The target was a DUF1311 domain-containing protein from Pseudomonas, or possibly one domain of it: MRKPLLATLFTSLLWSTVAPAEPTYIEKMTGLPAICSIDAIEQQTKVWGAERKYGEGSKPWSEAFHHRLDVVRVCVDDAKSKGKALYKAETDRLPQLKSELANMYVSWLGYLDHLIDDDRDAYLRVYEHSANQLKAQIDSM

The starting binder was a nanobody, numbered here sequentially along its chain: EVQLVESGGGLVQTGDSLRLSCAASGSSFPLFAMAWFRQAPGKQRELVARVDIDGEPKYADFAKVRFTISRDTAKQTVYLQMSSLRPEDTAVYYCAVVYLFHLYWGQGTQVTVSS

The predicted pose of the binder on its target:
Amino acid sequence: MRKPLLATLFTSLLWSTVAPAEPTYIEKMTGLPAICSIDAIEQQTKVWGAERKYGEGSKPWSEAFHHRLDVVRVCVDDAKSKGKALYKAETDRLPQLKSELANMYVSWLGYLDHLIDDDRDAYLRVYEHSANQLKAQIDSM
Amino acid sequence: EVQLVESGGGLVQTGDSLRLSCAASGSSFPLFAMAWFRQAPGKQRELVARVDIDGEPKYADFAKVRFTISRDTAKQTVYLQMSSLRPEDTAVYYCAVVYLFHLYWGQGTQVTVSS
């Protein structure tokens, strides 16, 4: 549900320090995997703990390592489910941007699939580029 | 660039309450994910609680009953309300946030709970 008209009028009359507006589509999609980064760090500290106490390659270390992968996978799957719904809704709302939306969505899936991988930054750059392209099109409207 | 300012730590007695705050500056958007971690001397850093962009929380088992995480999107601030504090809660408490594509950490605020 959009904010009340009174809140909209308030923000249109004031300086750049007004309360944050509702997140844009790009911000929502970018934000969905963000919680998974927090969960990954939580589990990474447990992997480091097992490494310190039992050694790398030990059974407790291996269990912590694989648990981290599972926690992240579950979180990413949830984010993908939510993002798919947002993508479909945005494509219905802005059909003239179908190509840009599809580009961003495909790169977003790639980014999520590599969220905790060594090559994360390469996938992030592809996603970021496509998100910037979509933003430019939206802003020119 | 986001900068985080933690506050609300201190020395308290067993059974006391504290409210930690972490305010983000240099950000023009809602923070995407916010969390509190803690680290006691000689121990690994551990999650206390985290909250997503929709305000949905998750708690560590030790925190589920006694601690509450919340966020104020207008102030770009996350809070940790700690009740029924125990000596084992003594730690440096760190704010963590995800803004855009990056994770940011605060400097930490000390919480010391005496008997």

The site was largely helical. At its centre, the target's A34, I35, I38 and I41 formed a hydrophobic patch beside the acidic D39 and E42. The target's P23, E27 and T30 faced the binder's CDR1 and CDR2 side, while its R120, L124 and E128 met CDR3. Every structure and outcome here is a model's prediction, and none has been checked by experiment. Each design was compared with its parent, the best design up to that point.

The first mutation was P30L in CDR1, where the proline had no steady contact with the target. This design scored above the starting nanobody and became the parent. The leucine lay against the target's P23 and E27, while the binder's F32 shifted from E27 to A34. A longer hydrophobic side chain probably reached surface that proline could not, and removing the ring may also have freed the loop.

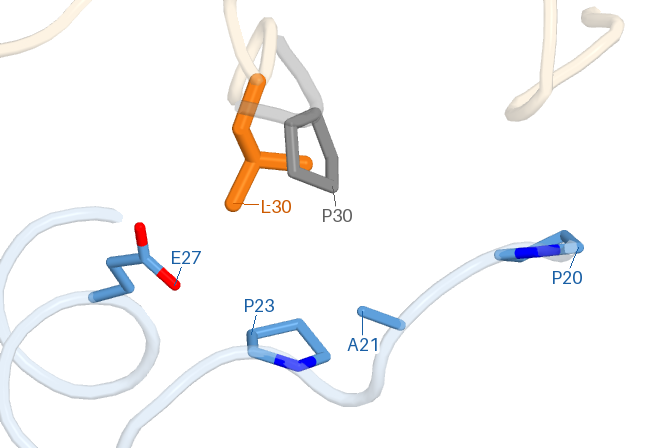
P30L near the target's P20, A21, P23 and E27, with the old side chain in gray, the new one in orange and target residues in blue. Here and below, any dashes link polar atoms that lie close in one sampled model; a bond that most other predictions lack is treated as absent in the text.

Next came L30M, R50L and V98L together. L30 had touched the target's P23 and E27, and V98 in CDR3 its A34 and I38. R50 in CDR2 had lain across the target's I35 and I38 and formed a salt bridge with D39. The design scored far below the parent and was dropped. No reliable binding arrangement was predicted, so there were no new contacts to inspect. Losing the salt bridge or crowding the central patch could each have contributed.

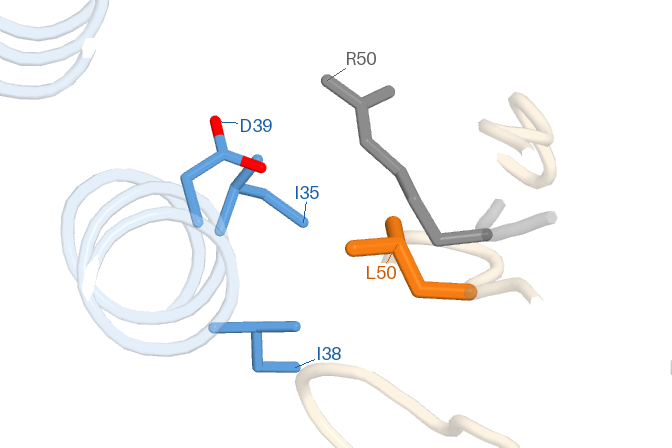
R50L and the target's I35, I38 and D39.

L30I exchanged the leucine resting on the target's P23 and E27 for its branched isomer. It scored level with the parent, so leucine stayed. Isoleucine kept only the P23 contact, which suggested that covering this proline mattered more than the exact shape of the side chain.

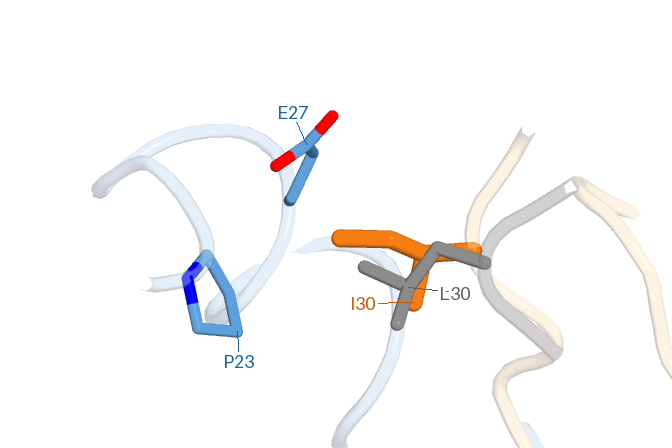
L30I beside the target's P23 and E27.

A33M enlarged a CDR1 alanine that sat against the target's A34 and I35. The result was far below the parent. Methionine touched both residues and reached I38 too, but the binder's R50 lost its contact with I35. The likely explanation was a tight space, in which extra bulk disturbed the neighbours even while adding a contact.

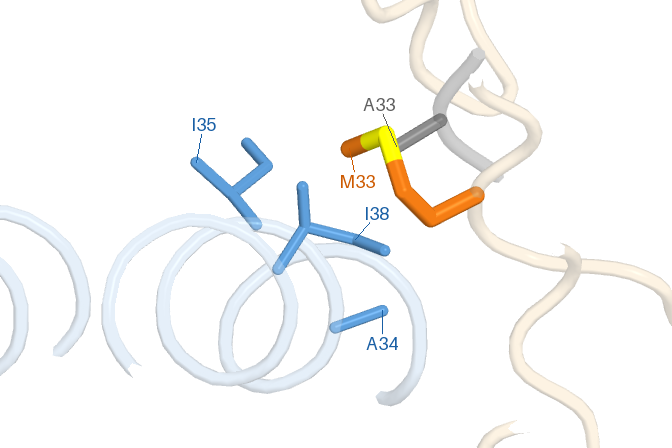
A33M with the target's A34, I35 and I38.

The following design combined R50F with L100V and L103E in CDR3. R50 had bridged to the target's D39 while covering I35 and I38. L100 had only grazed the target's T30, and L103 its I38 and I41. This combination also scored far below the parent. Phenylalanine kept the hydrophobic contacts but could not pair with D39, and the binder's K58 lost its salt bridge to E42. V100 stayed marginal, and E103 lay on the target's I41. Weaker charge pairing was a plausible cause, though no single mutation could be blamed.

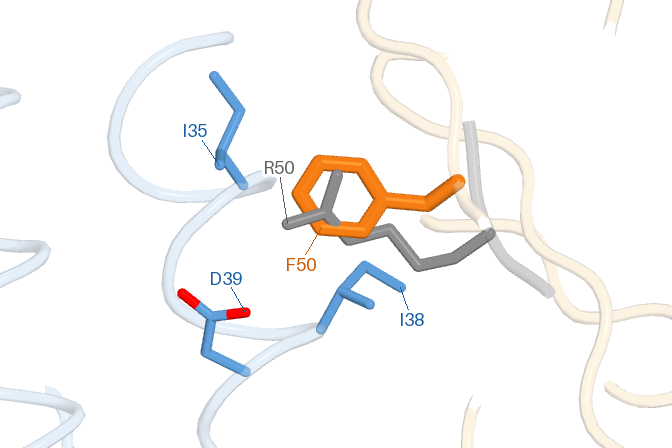
R50F facing the target's I35, I38 and D39.

L30A, D52T and F101L touched all three CDRs. L30 had covered the target's P23 and E27, and D52 its I35. F101 had spread across the target's T30, Y111, L124, Y127 and E128, with a backbone hydrogen bond to R120. The design came in below the parent. Alanine no longer reached P23, while threonine still touched I35. L101 kept much of the packing and added the target's P33 and A34, but lost E128 and the hydrogen bond. Either that bond or the P23 contact might have accounted for the decline.

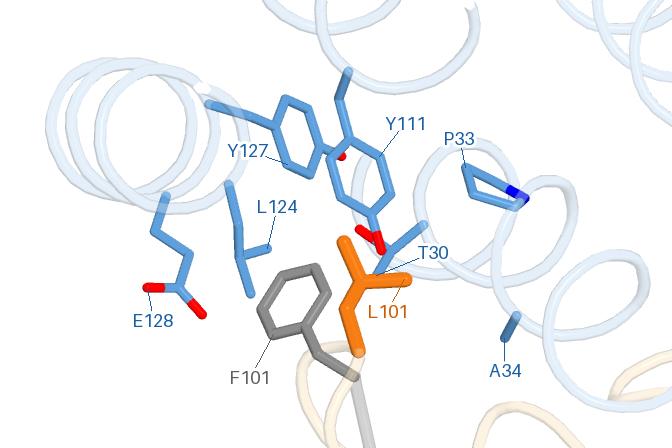
F101L among the target's T30, P33, A34, Y111, L124, Y127 and E128.

Then came F32D, M34S and L103Y. F32 had rested on the target's T30, G31 and A34, whereas M34 had only brushed I38, and L103 both I38 and I41. The design scored about even with the parent and was not kept. Aspartate touched just the target's G31, serine made no steady contact, and tyrosine lay on I41. The binder's L30 also left E27, and its K58 lost the bridge to D39. The ring at position 32 seemed dispensable, although gains and losses could have cancelled.

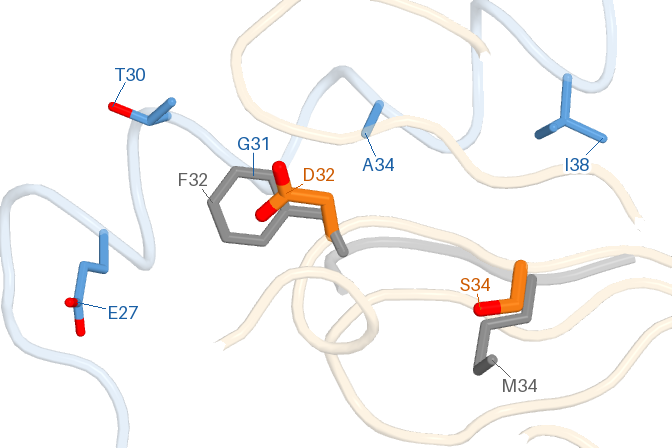
F32D and M34S near the target's E27, T30, G31, A34 and I38.

R50Y, D52K and L103F replaced the arginine paired with the target's D39, the aspartate on its I35, and the leucine skimming its I38 and I41. The design fell far below the parent. The model could not place it on the target with confidence, leaving the cause uncertain. Like the earlier designs that removed R50, it had lost the natural partner for D39, but it also reversed a nearby charge.

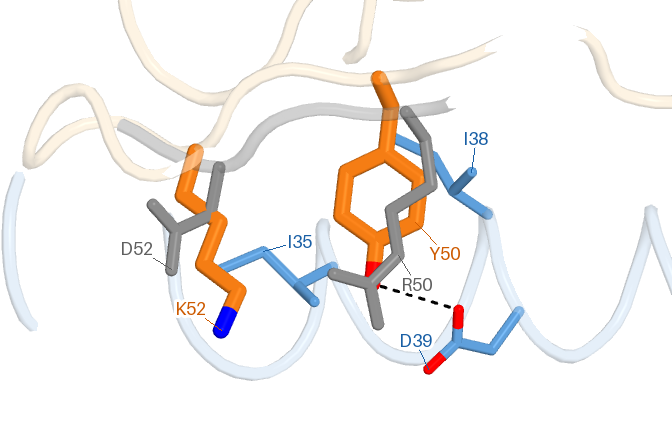
R50Y and D52K with the target's I35, I38 and D39.

F101G removed the CDR3 ring that had touched the target's T30, Y111, L124, Y127 and E128, at the position whose backbone bonded to R120. This design scored above the parent and replaced it, carrying both P30L and F101G forward. Glycine retained only the hydrogen bond. Elsewhere, the binder's Q44 met the target's W48, its I53 met P23, and its F32 moved from A34 to E27. Perhaps the smaller, more flexible residue let the nanobody settle better while preserving the backbone bond.

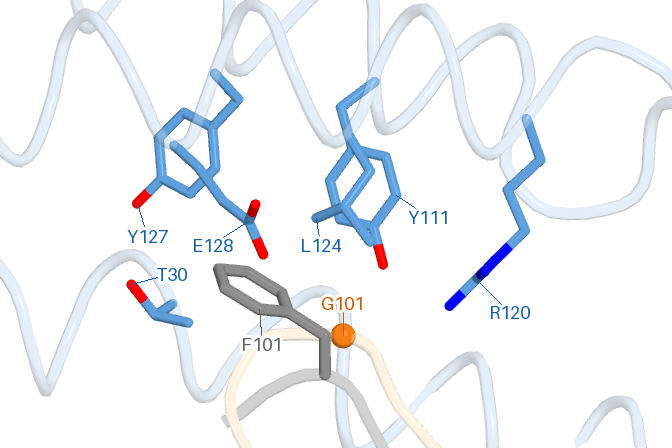
F101G with the target's T30, Y111, R120, L124, Y127 and E128.

F29Y added a hydroxyl to a CDR1 phenylalanine that leaned on the target's K135. It scored much the same as the parent, and phenylalanine was retained. Tyrosine kept K135 and also reached the target's E27, but this contact at the edge of the site apparently added little.

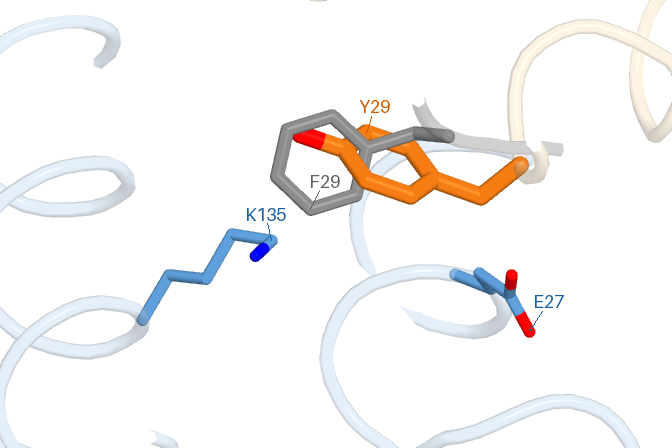
F29Y with the target's E27 and K135.

A35W, L100W and H102V were tried as a group. The binder's A35 had sat on the target's I38. L100 had lightly touched the target's L124 and E128, and H102 those two and R120. The design landed far below the parent. W35 covered the target's A34, I35 and I38, and W100 its T30, Y127, E128 and A131, while V102 had no steady contact. Meanwhile the binder's A33 lost A34, and F32 slid from E27 and T30 to I35. As with A33M, bulk over the central patch may have displaced CDR1, although the CDR3 mutations could also have hurt.

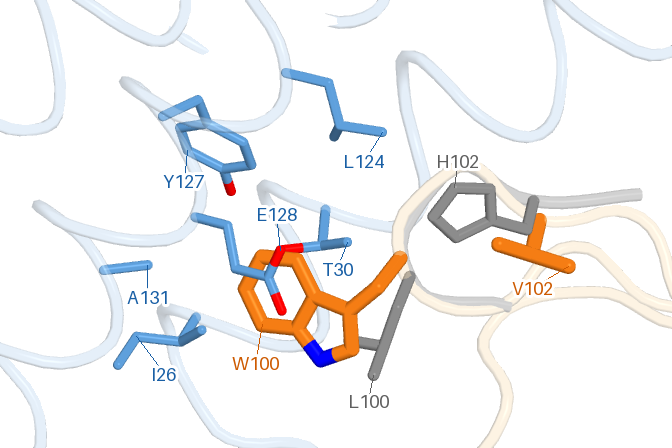
L100W and H102V near the target's I26, T30, L124, Y127, E128 and A131.

Another design joined F29D, D54Y and G101R. F29 had touched the target's K135, D54 in CDR2 had just grazed P23, and G101 had its backbone bond to R120. It scored below the parent. Aspartate made no steady contact, and tyrosine lay on the target's P23 and K28, while the binder's L30 lost P23. Arginine kept the backbone bond and touched L124, but sat close to the target's positively charged R125. Repulsion there, or the displaced L30, might have explained the result.

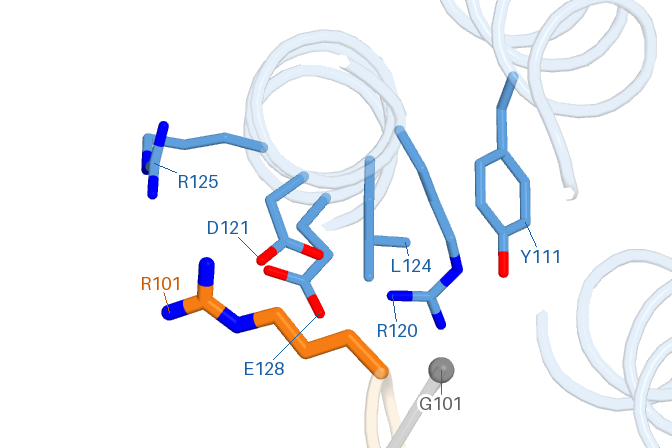
G101R among the target's Y111, R120, D121, L124, R125 and E128.

F32E put an acid in place of the ring lying on the target's E27, T30 and G31. The design tied with the parent, near enough, and was set aside. Glutamate touched the target's T30, G31 and A34. Because this mutation stood alone, it gave cleaner evidence that position 32 did not need an aromatic residue.

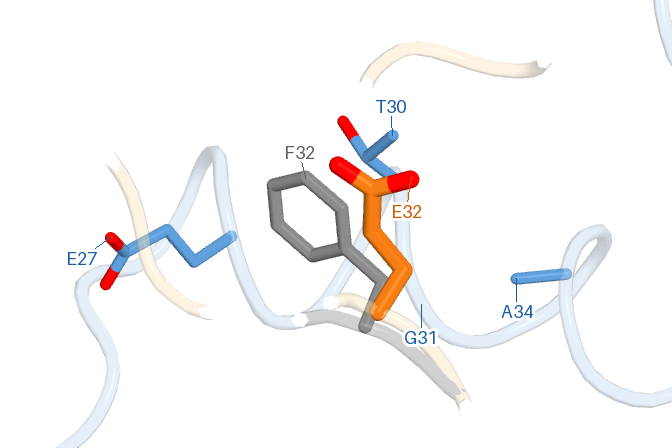
F32E beside the target's E27, T30, G31 and A34.

L31I, F32S and L100R came next. L31 had no steady target contact, F32 had covered the target's E27, T30 and G31, and L100 had only skimmed its L124 and E128. The design scored above the parent, and all three mutations were carried forward. I31 still made no steady contact, and S32 merely brushed the target's T30, G31 and A34. R100 formed a salt bridge with the target's E128, and the binder's F29 settled onto I26 and T30. The new charge pair was an attractive explanation, but a reshaped CDR1 could have contributed as well.

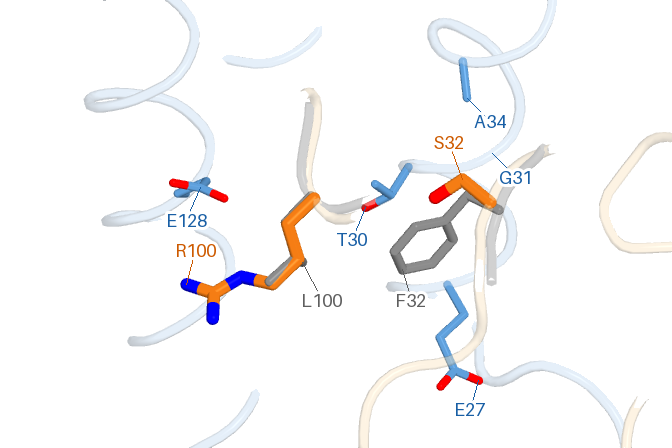
F32S and L100R with the target's E27, T30, G31, A34 and E128.

F29E replaced the phenylalanine that now lay on the target's I26, E27 and T30. It scored on a par with the parent and was not adopted. Glutamate made only a glancing contact with E27. The contacts did not explain why losing that packing cost so little.

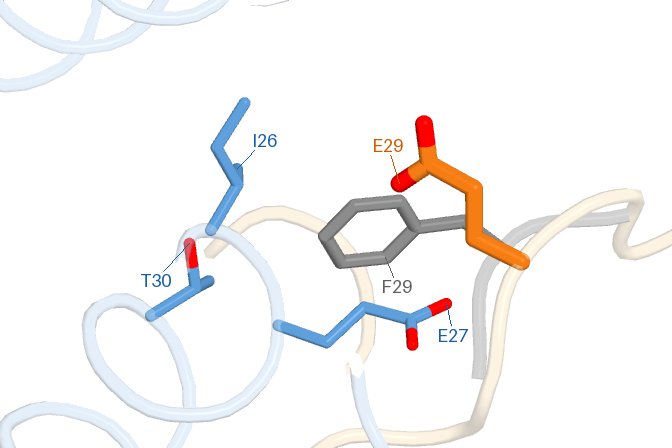
F29E near the target's I26, E27 and T30.

L103N made a polar residue of the CDR3 leucine resting on the target's I41. This design scored neither clearly above nor below the parent, so leucine remained. Asparagine still touched I41, suggesting that the position did not demand a hydrophobic side chain.

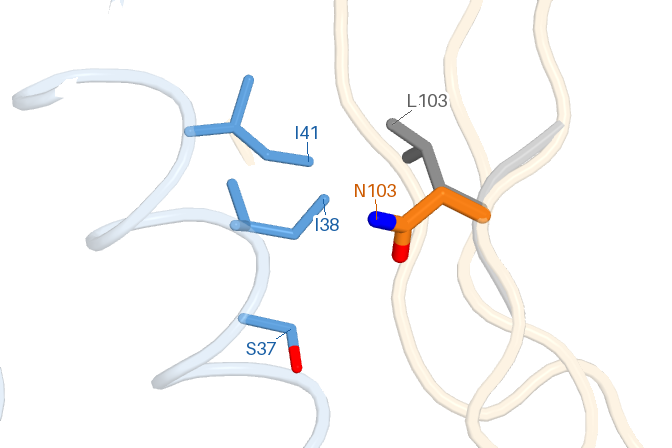
L103N beside the target's S37, I38 and I41.

The best design overall carried P30L, L31I, F32S, L100R and F101G. It scored far above the starting nanobody, and its interface was predicted with confidence.

Its sequence was: EVQLVESGGGLVQTGDSLRLSCAASGSSFLISAMAWFRQAPGKQRELVARVDIDGEPKYADFAKVRFTISRDTAKQTVYLQMSSLRPEDTAVYYCAVVYRGHLYWGQGTQVTVSS

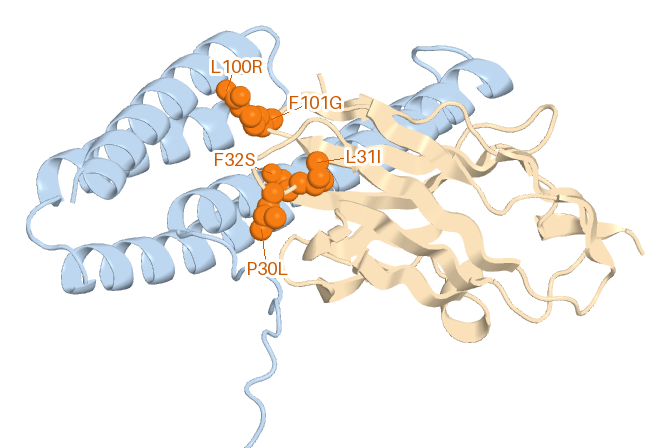
The final complex, with the target in pale blue, the binder in pale orange and the side chains that differ from the start as orange spheres.

What, then, did this target want? The predictions favored close-fitting cover for its A34, I35, I38 and I41, supplied by the binder's small A33 and A35 together with V98, F37 and W105. They favored positive partners for its acids, with the binder's R50 and K58 facing D39 and E42, and R100 facing E128, though none of these was tested alone. Binder position 30 did best with leucine or isoleucine against the target's P23, and position 101 with glycine, its backbone bonded to R120. Positions 29, 32 and 103 tolerated quite different side chains. The clearest thing to avoid was bulk at position 33. On evidence from combined mutations, the predictions also argued against bulk at 35, removing R50, and placing a positive charge near the target's R125.